# Binder variants against the Adgrg6 GAIN-B domain

The target is the GAIN-B domain of adhesion G-protein coupled receptor G6 from Danio rerio.

Target sequence: PSLTISSKNLVVGVSALDTTNFNGSTLSAFIATNTTDPQIDFDSEAHNALAVVTLPPTLLQNLSLSQIEKVSRINFMFFGRTGLFQDHQNNGLTLNSYVVASSVGNFTIKNLQDPVRIEIAHLEYQKDPNPQCVFWDFNLQNYSGGCNSDGCKVGSDSNSNRTVCLCNHLTHFGILMDVSRAA

Starting minibinder sequence: MREYILKRLDGAGLKPKSYNEIRAFMVEFMDKVDARGFSDDDKLYFYDALFQALEIMIIFFKR

This is the structural model for those sequences.
Amino acid sequence: PSLTISSKNLVVGVSALDTTNFNGSTLSAFIATNTTDPQIDFDSEAHNALAVVTLPPTLLQNLSLSQIEKVSRINFMFFGRTGLFQDHQNNGLTLNSYVVASSVGNFTIKNLQDPVRIEIAHLEYQKDPNPQCVFWDFNLQNYSGGCNSDGCKVGSDSNSNRTVCLCNHLTHFGILMDVSRAA
Amino acid sequence: MREYILKRLDGAGLKPKSYNEIRAFMVEFMDKVDARGFSDDDKLYFYDALFQALEIMIIFFKR
């Protein structure tokens, strides 16, 4: 079972997680045709999804048995307002996607053997995109935060409308692009 | 849990405009959570996720 609450700028979903039979999960964020608030689908990629996050079956591999016993839910967040994540020190690159995040309790999920797959639609069409998969790193710029690409790669099935990111951690993801009309 | 979130916001040292915008957003979202008839456990998961979102907004708006 899953529960969601949507607003114009943020949607949060909480889904039950069965740690004994976890075989991955696909989460998507979309805006339905008759609403302005984004929504989350926990079971499949929604039609015209703005973002899709695919969690590998090995997501919990680095957690101890005692940590796993405390995991009952997974959170998914979609930030509908990108202004929160603009980093002025991106060498002219601009955030060209929404931001998505996911977490499992208060536990750090990193160094994954099988990556989290994040597919995010571009905000503005780019004929020759040169995307960079980033996450928001809270330690950068004297703890003001900033974009960091460590542990993320651009997947080969990316195209001019969507970017696929393969990341070995679970954080706050977005897509920076070489957009000459930036700023 | 609402009180904890608002105390964190009050202690963040935000400029008045940023404080007012974030506070209005946070209160609206918490009101939606409280109105949905969730169990206490499910409310905690939503409030925990909201607290994480608040930390992001505080850092971003200090700039």

All structures and binding outcomes here are computational predictions, and none has been measured.

## 1. What do the binder changes D42I, I59N and R63N do?

Together they are predicted to be damaging, so the starting design remains the current lead. They remove charges from helix 3 and the C-terminus and make position 59 polar. Neither design can be placed reliably on the target, so contacts cannot explain the difference.

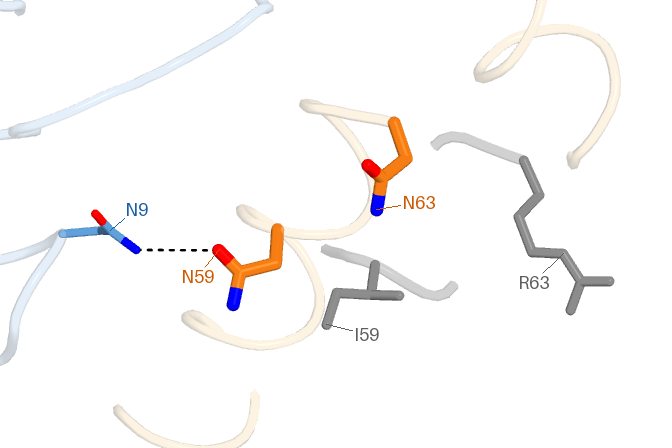
I59N and R63N near target N9, with the binders overlaid, old side chains in gray, new ones in orange and target residues in blue. Here and below, any dashes link polar atoms that lie close in one sampled model; the text goes by what most predictions agree on, which may be fewer bonds.

## 2. How does a mutant with F29M, D42M, I56F and F60V fare?

It is less likely to bind, by the model, and is set aside. Hydrophobic side chains in helices 2 and 3 are reshaped and an acid is removed, but there is no dependable complex to interpret.

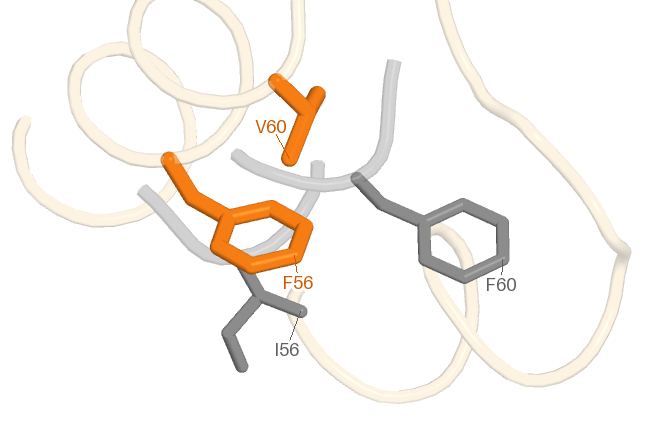
F60V and I56F, with the old binder laid over the new.

## 3. What follows from F25V, F38K, F46V and A53I?

The modelled interaction stays about the same, and the lead is kept. Aromatic rings disappear from helix 2, helix 3 and the loop between them, while position 53 grows. The binder's placement remains uncertain.

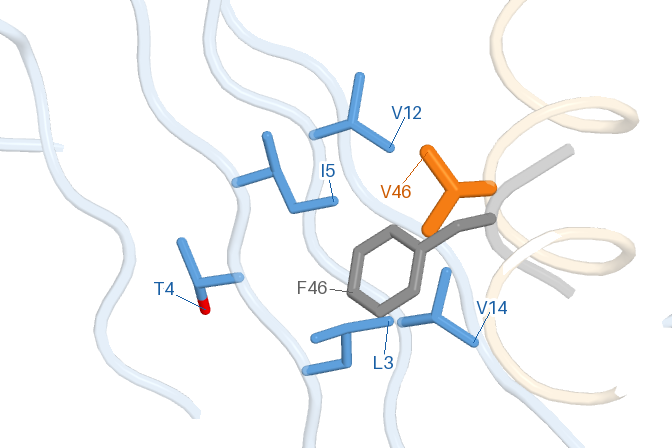
F46V beside target L3, T4, I5, V12 and V14.

## 4. What is the effect of I59S and F61A?

The pair is predicted to be tolerated, but is not carried forward. Both changes trim hydrophobic bulk from the end of helix 3, with no trustworthy contacts before or after.

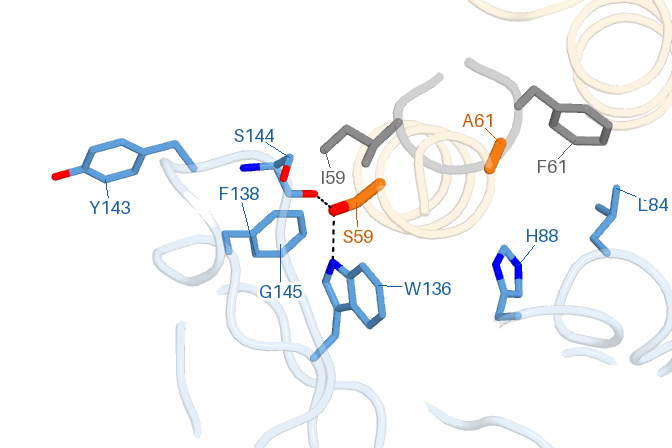
I59S and F61A near target L84, H88, W136 and F138.

## 5. How do K32T, F38P and Y45W compare with the lead?

The model finds little difference, so the lead stands. Helix 2 loses a charge, the following loop gains a proline and helix 3 gets a larger ring, without settling the binder into a clear position.

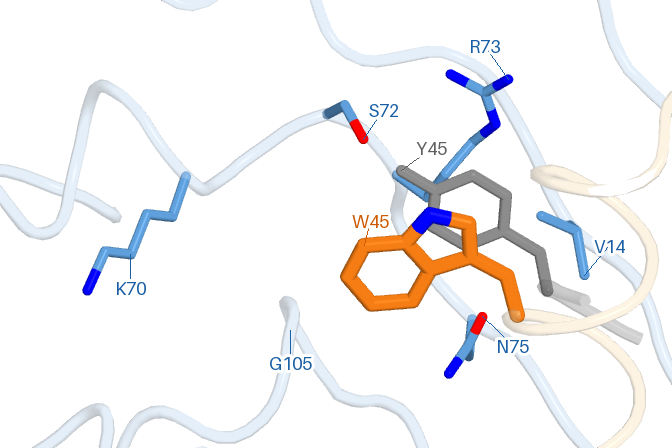
Y45W near target V14, S72, R73 and N75.

## 6. What happens with F29L, K32Y, R36N and F38D?

The modelled interaction gets weaker, and the mutant is dropped. Helix 2 and the following loop become more negative overall, but without a reliable complex the cause remains open.

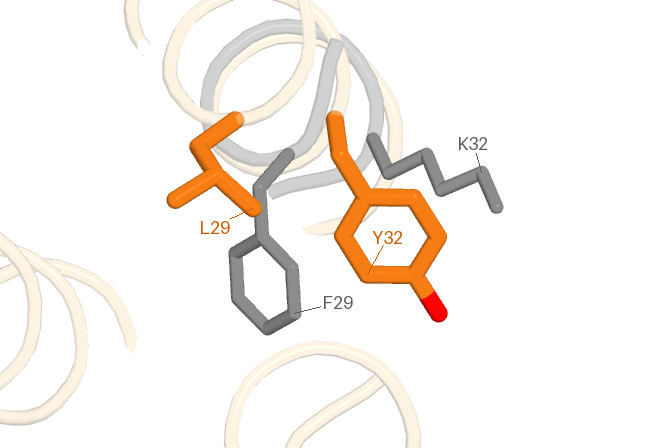
F29L and K32Y, with the two binders superimposed.

## 7. Do K32A, F38Q, D42E and I59S shift the prediction?

Hardly at all, and none is adopted. Position 32 shrinks, 38 and 59 become polar, and 42 stays acidic. How the binder meets the target is still unresolved.

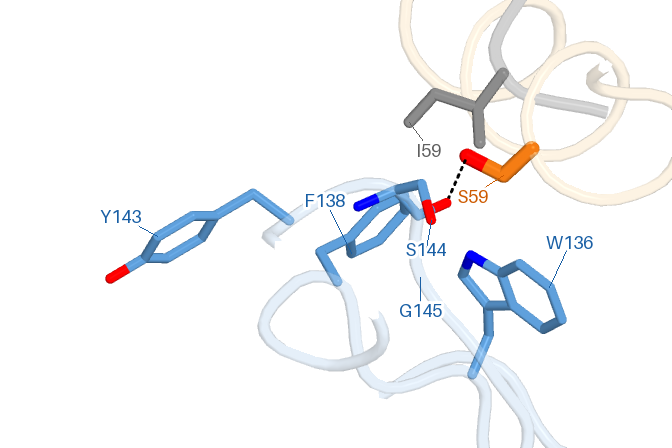
I59S near target W136, F138 and Y143.

## 8. What comes of D42W, A49W, I56D and R63Y?

This set is predicted to be damaging and is discarded. Helix 3 takes on bulky tryptophans and an acid in place of an isoleucine, but the placement is too uncertain to identify a clash or a buried charge.

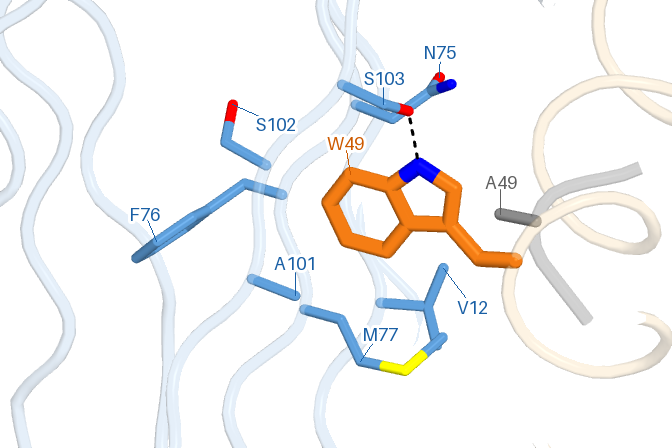
A49W among target V12, N75, M77 and S103.

## 9. How does the binder respond to F46V, I56W and F60L?

It is about as likely to bind as before, by the model, so the starting design stays. Moving aromatic bulk along helix 3 yields no contacts firm enough to interpret.

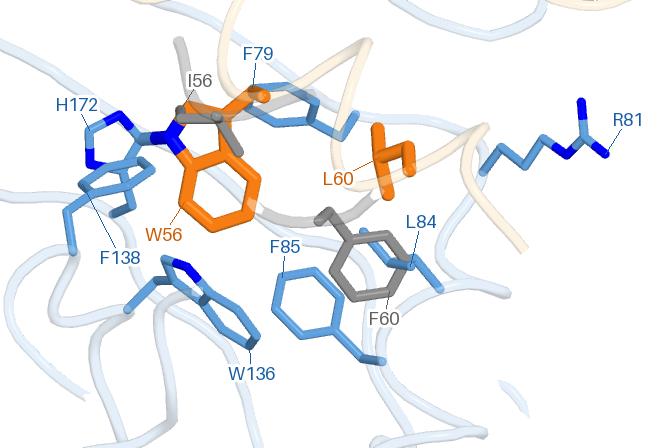
I56W and F60L near target F79, F85, W136 and H172.

## 10. What do F29M and F60V do?

They are predicted to be advantageous, and this mutant becomes the current lead. The binder now has a well-defined position: its M29, in helix 2, rests against target strand residues I5, L10 and V12, and its V60, in helix 3, meets target loop residue F85.

Flexible methionine and compact valine may fit these nonpolar surfaces better than rigid rings, though neither is tested alone. Mutant 2 has the same pair, so adding D42M and I56F together cancels the predicted benefit in that setting.

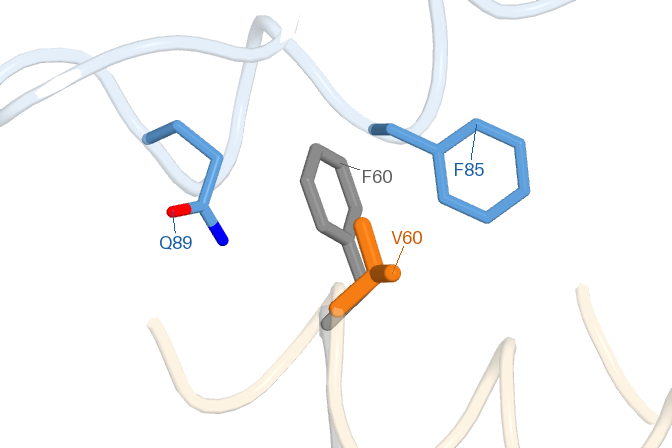
F60V beside target F85 and Q89, with the binders overlaid.

## 11. What happens when F25N, E28T, A53G and M57Y are added?

They are predicted to be tolerated, and the lead is unchanged. Binder position 25 trades packing with target N9 and L84 for a hydrogen bond to S7, which binder T28 only grazes. Target F79 keeps its contact with binder position 57 but mostly loses that with 53. Binder K17 gains a salt bridge to target D87 while binder V60 leaves target F85, so gains may offset losses.

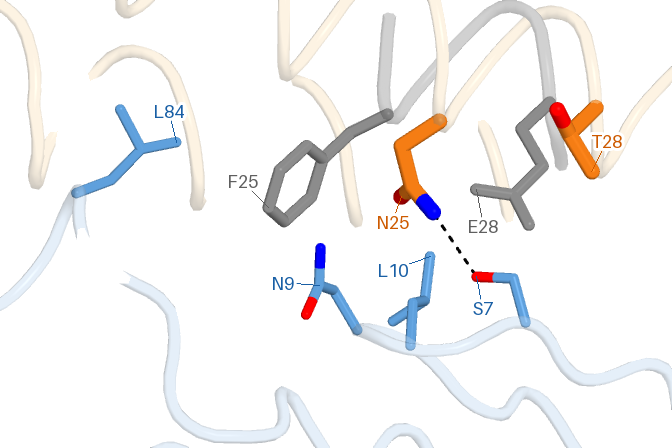
F25N and E28T near target S7, N9, L10 and L84.

## 12. How do Y45E, I56F and R63N fare?

The modelled interaction holds level, and the changes are not kept. Binder I56 contacts target F79 and H172, and the larger ring also reaches F85, V99, W136 and F138. Binder N63 hydrogen-bonds to the backbone of target S144. However, binder position 45 loses its hydrogen bond to target S72, and binder V60 loses target F85. Wider contact at one position need not improve the whole.

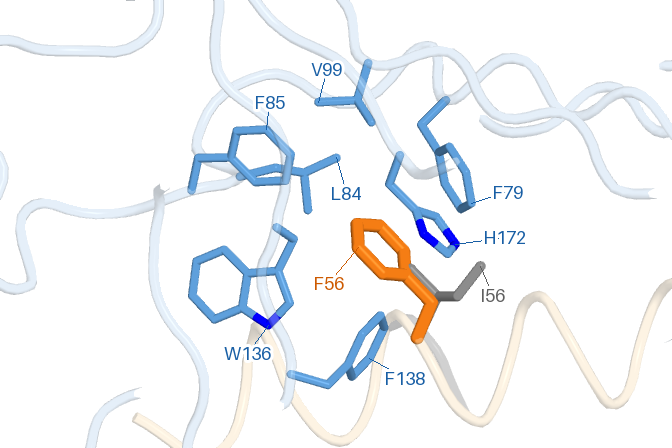
I56F among target F79, F85, W136, F138 and H172, with the binders overlaid.

## 13. What is the effect of D42M, F61A and R63N?

The mutant is less likely to bind, by the model, and is set aside. In the lead, binder D42 touches target L3 and forms a salt bridge with R73, binder F61 lies against target L84 and F85, and binder R63 makes only glancing contact. The mutant has no reliable placement. Losing holds at both ends of helix 3 at once may be too much for this lead.

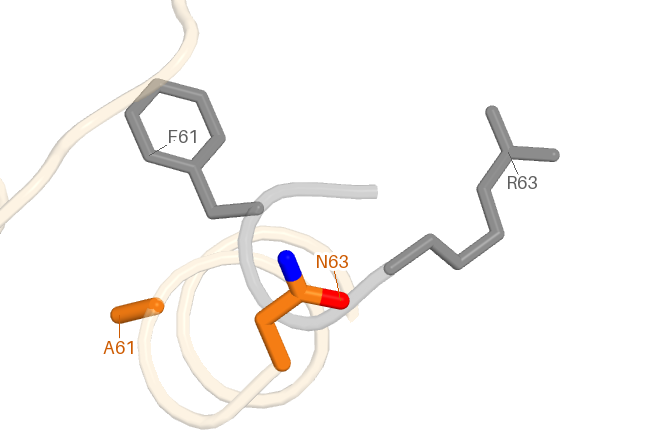
R63N and F61A, with the old binder superimposed on the new.

## 14. What comes of F25I, D48F, A49L and R63N?

The modelled interaction gets much stronger, and all four changes enter the current lead. In helix 3, binder A49 only brushes target N75 and M77, whereas L49 sits firmly against them. Binder I25 keeps the contact with target N9 and exchanges L84 for L10. Binder F48 and N63 just reach target N106 and G145, respectively, and binder Y45 gains a hydrogen bond to target N75.

Closer filling of the surface over the target's strands is a plausible reason, but no single change can be credited.

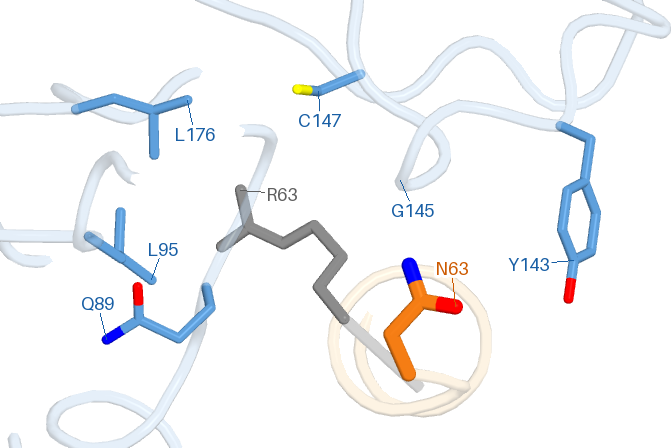
R63N near target Q89, Y143, G145 and C147.

## 15. Do R36S, I59A and F61A shift the prediction?

They are predicted to be tolerated, and the lead stays. Binder position 36 loses its hydrogen bond to the backbone of target T4, while binder A59 still meets target W136 and F138. Binder position 61 gives up target L84 and F85 for a backbone hydrogen bond with H88. A new salt bridge from binder E21 to target R81 may help compensate.

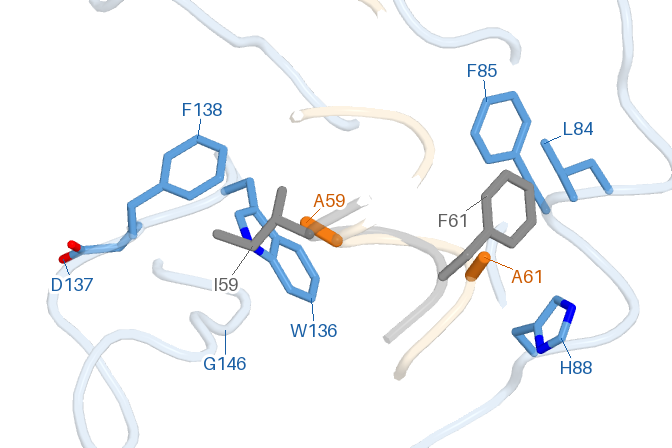
I59A and F61A near target L84, F85, H88, W136 and F138.

## 16. How does the binder respond to S18H, D42M and I59S?

It is more likely to bind, by the model, and this mutant becomes the current lead. Binder S59 keeps the isoleucine's contacts with target W136 and F138 and adds a hydrogen bond to W136. Binder position 42 trades its salt bridge with target R73 for light contact with L3, V14 and R73, and binder H18, in helix 2, has no steady partner.

The new hydrogen bond may help, as may a salt bridge gained between binder E21 and target R81. Yet I59S also appears in mutants 4 and 7 without a predicted gain, so any benefit seems to depend on context.

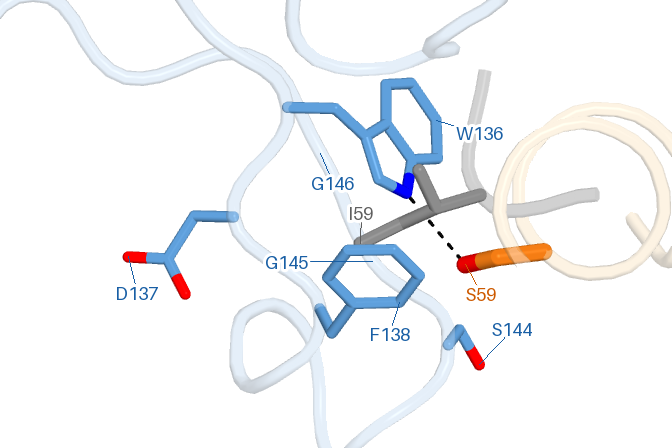
I59S beside target W136, D137 and F138.

## 17. What follows from R36F, Q52M and F61Y?

The combination is predicted to be damaging and is dropped. Binder F36 lies against target L3 and I5, but its ring cannot replace the arginine's hydrogen bond to the T4 backbone. Binder M52 reaches target F173, and binder Y61 exchanges target R81 and Q86 for F85. The salt bridge from binder E21 to target R81 also disappears, suggesting that the new packing does not repay the lost polar contacts.

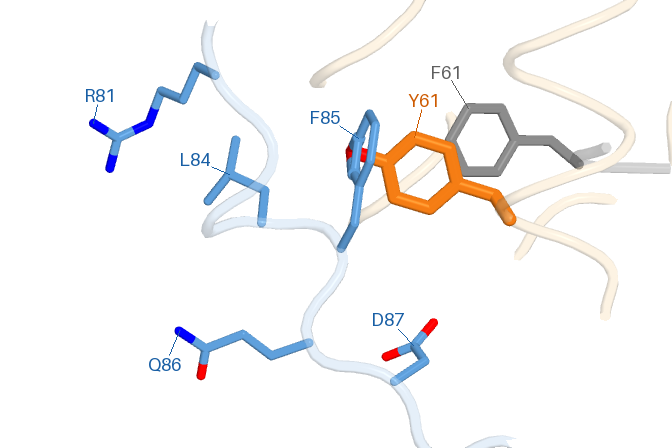
F61Y near target R81, L84, F85 and Q86.

## 18. What do E21Y, R36S, Y45Q and F61A do?

The modelled interaction gets weaker, so the lead stands. Binder Y21 hydrogen-bonds to target N9 but gives up the salt bridge with R81. Binder Q45 loses the tyrosine's hold on target V14, R73 and N75, and binder S36 and A61 keep only faint contacts. Since R36S and F61A are tolerated in mutant 15, positions 21 and 45 are the likelier causes, although the backgrounds differ.

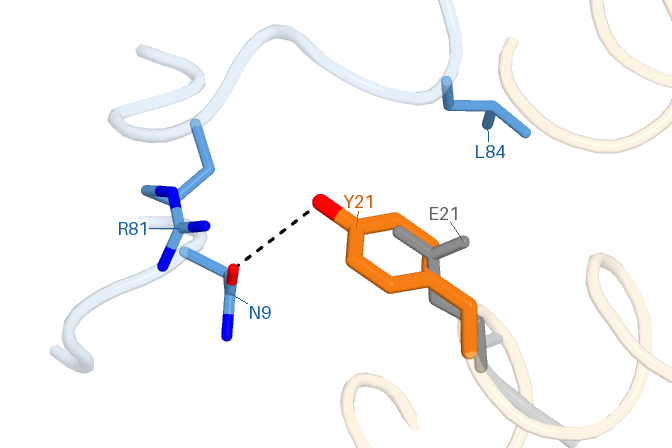
E21Y near target N9, R81 and L84.

## The resulting design

Mutant 16 is the best overall, and is far more likely to bind than the start, by the model. It carries S18H, F25I, F29M, D42M, D48F, A49L, I59S, F60V and R63N.

Final sequence: MREYILKRLDGAGLKPKHYNEIRAIMVEMMDKVDARGFSDDMKLYFYFLLFQALEIMISVFKN

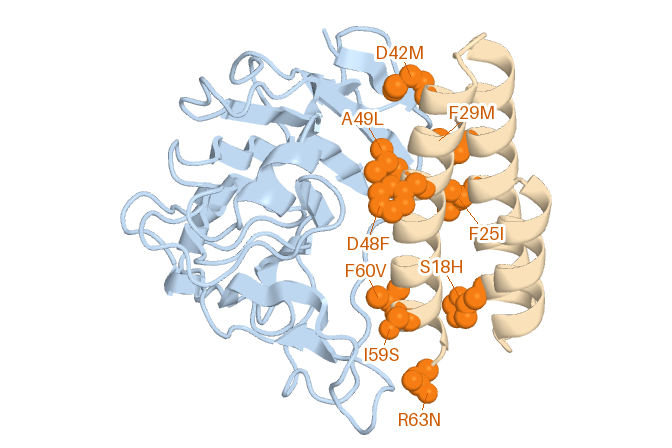
The final complex, with the target in pale blue, the binder in pale orange and side chains that differ from the start as orange spheres.

## What does this target want from a binder?

The predictions favor a hydrophobic face on helices 2 and 3, covering target strand residues I5, L10, V12, M77 and F79. It uses medium-sized side chains at binder positions 25, 29, 49, 50, 56 and 57, alongside F46 and a small A53. Binder V60 and F61 cover the target loop around L84, and a small side chain suffices at binder position 59, where serine can hydrogen-bond to target W136.

Around this face, the predictions favor polar partners: binder E21 and D41 for target R81 and R73, binder K32 for target D37, binder R36 for the target's T4 backbone, and binder Y45 for target N75.

They disfavor keeping phenylalanine at both binder positions 29 and 60, or removing several of these outer contacts without compensation. Because every mutant combines changes, these preferences are inferences about sets of residues.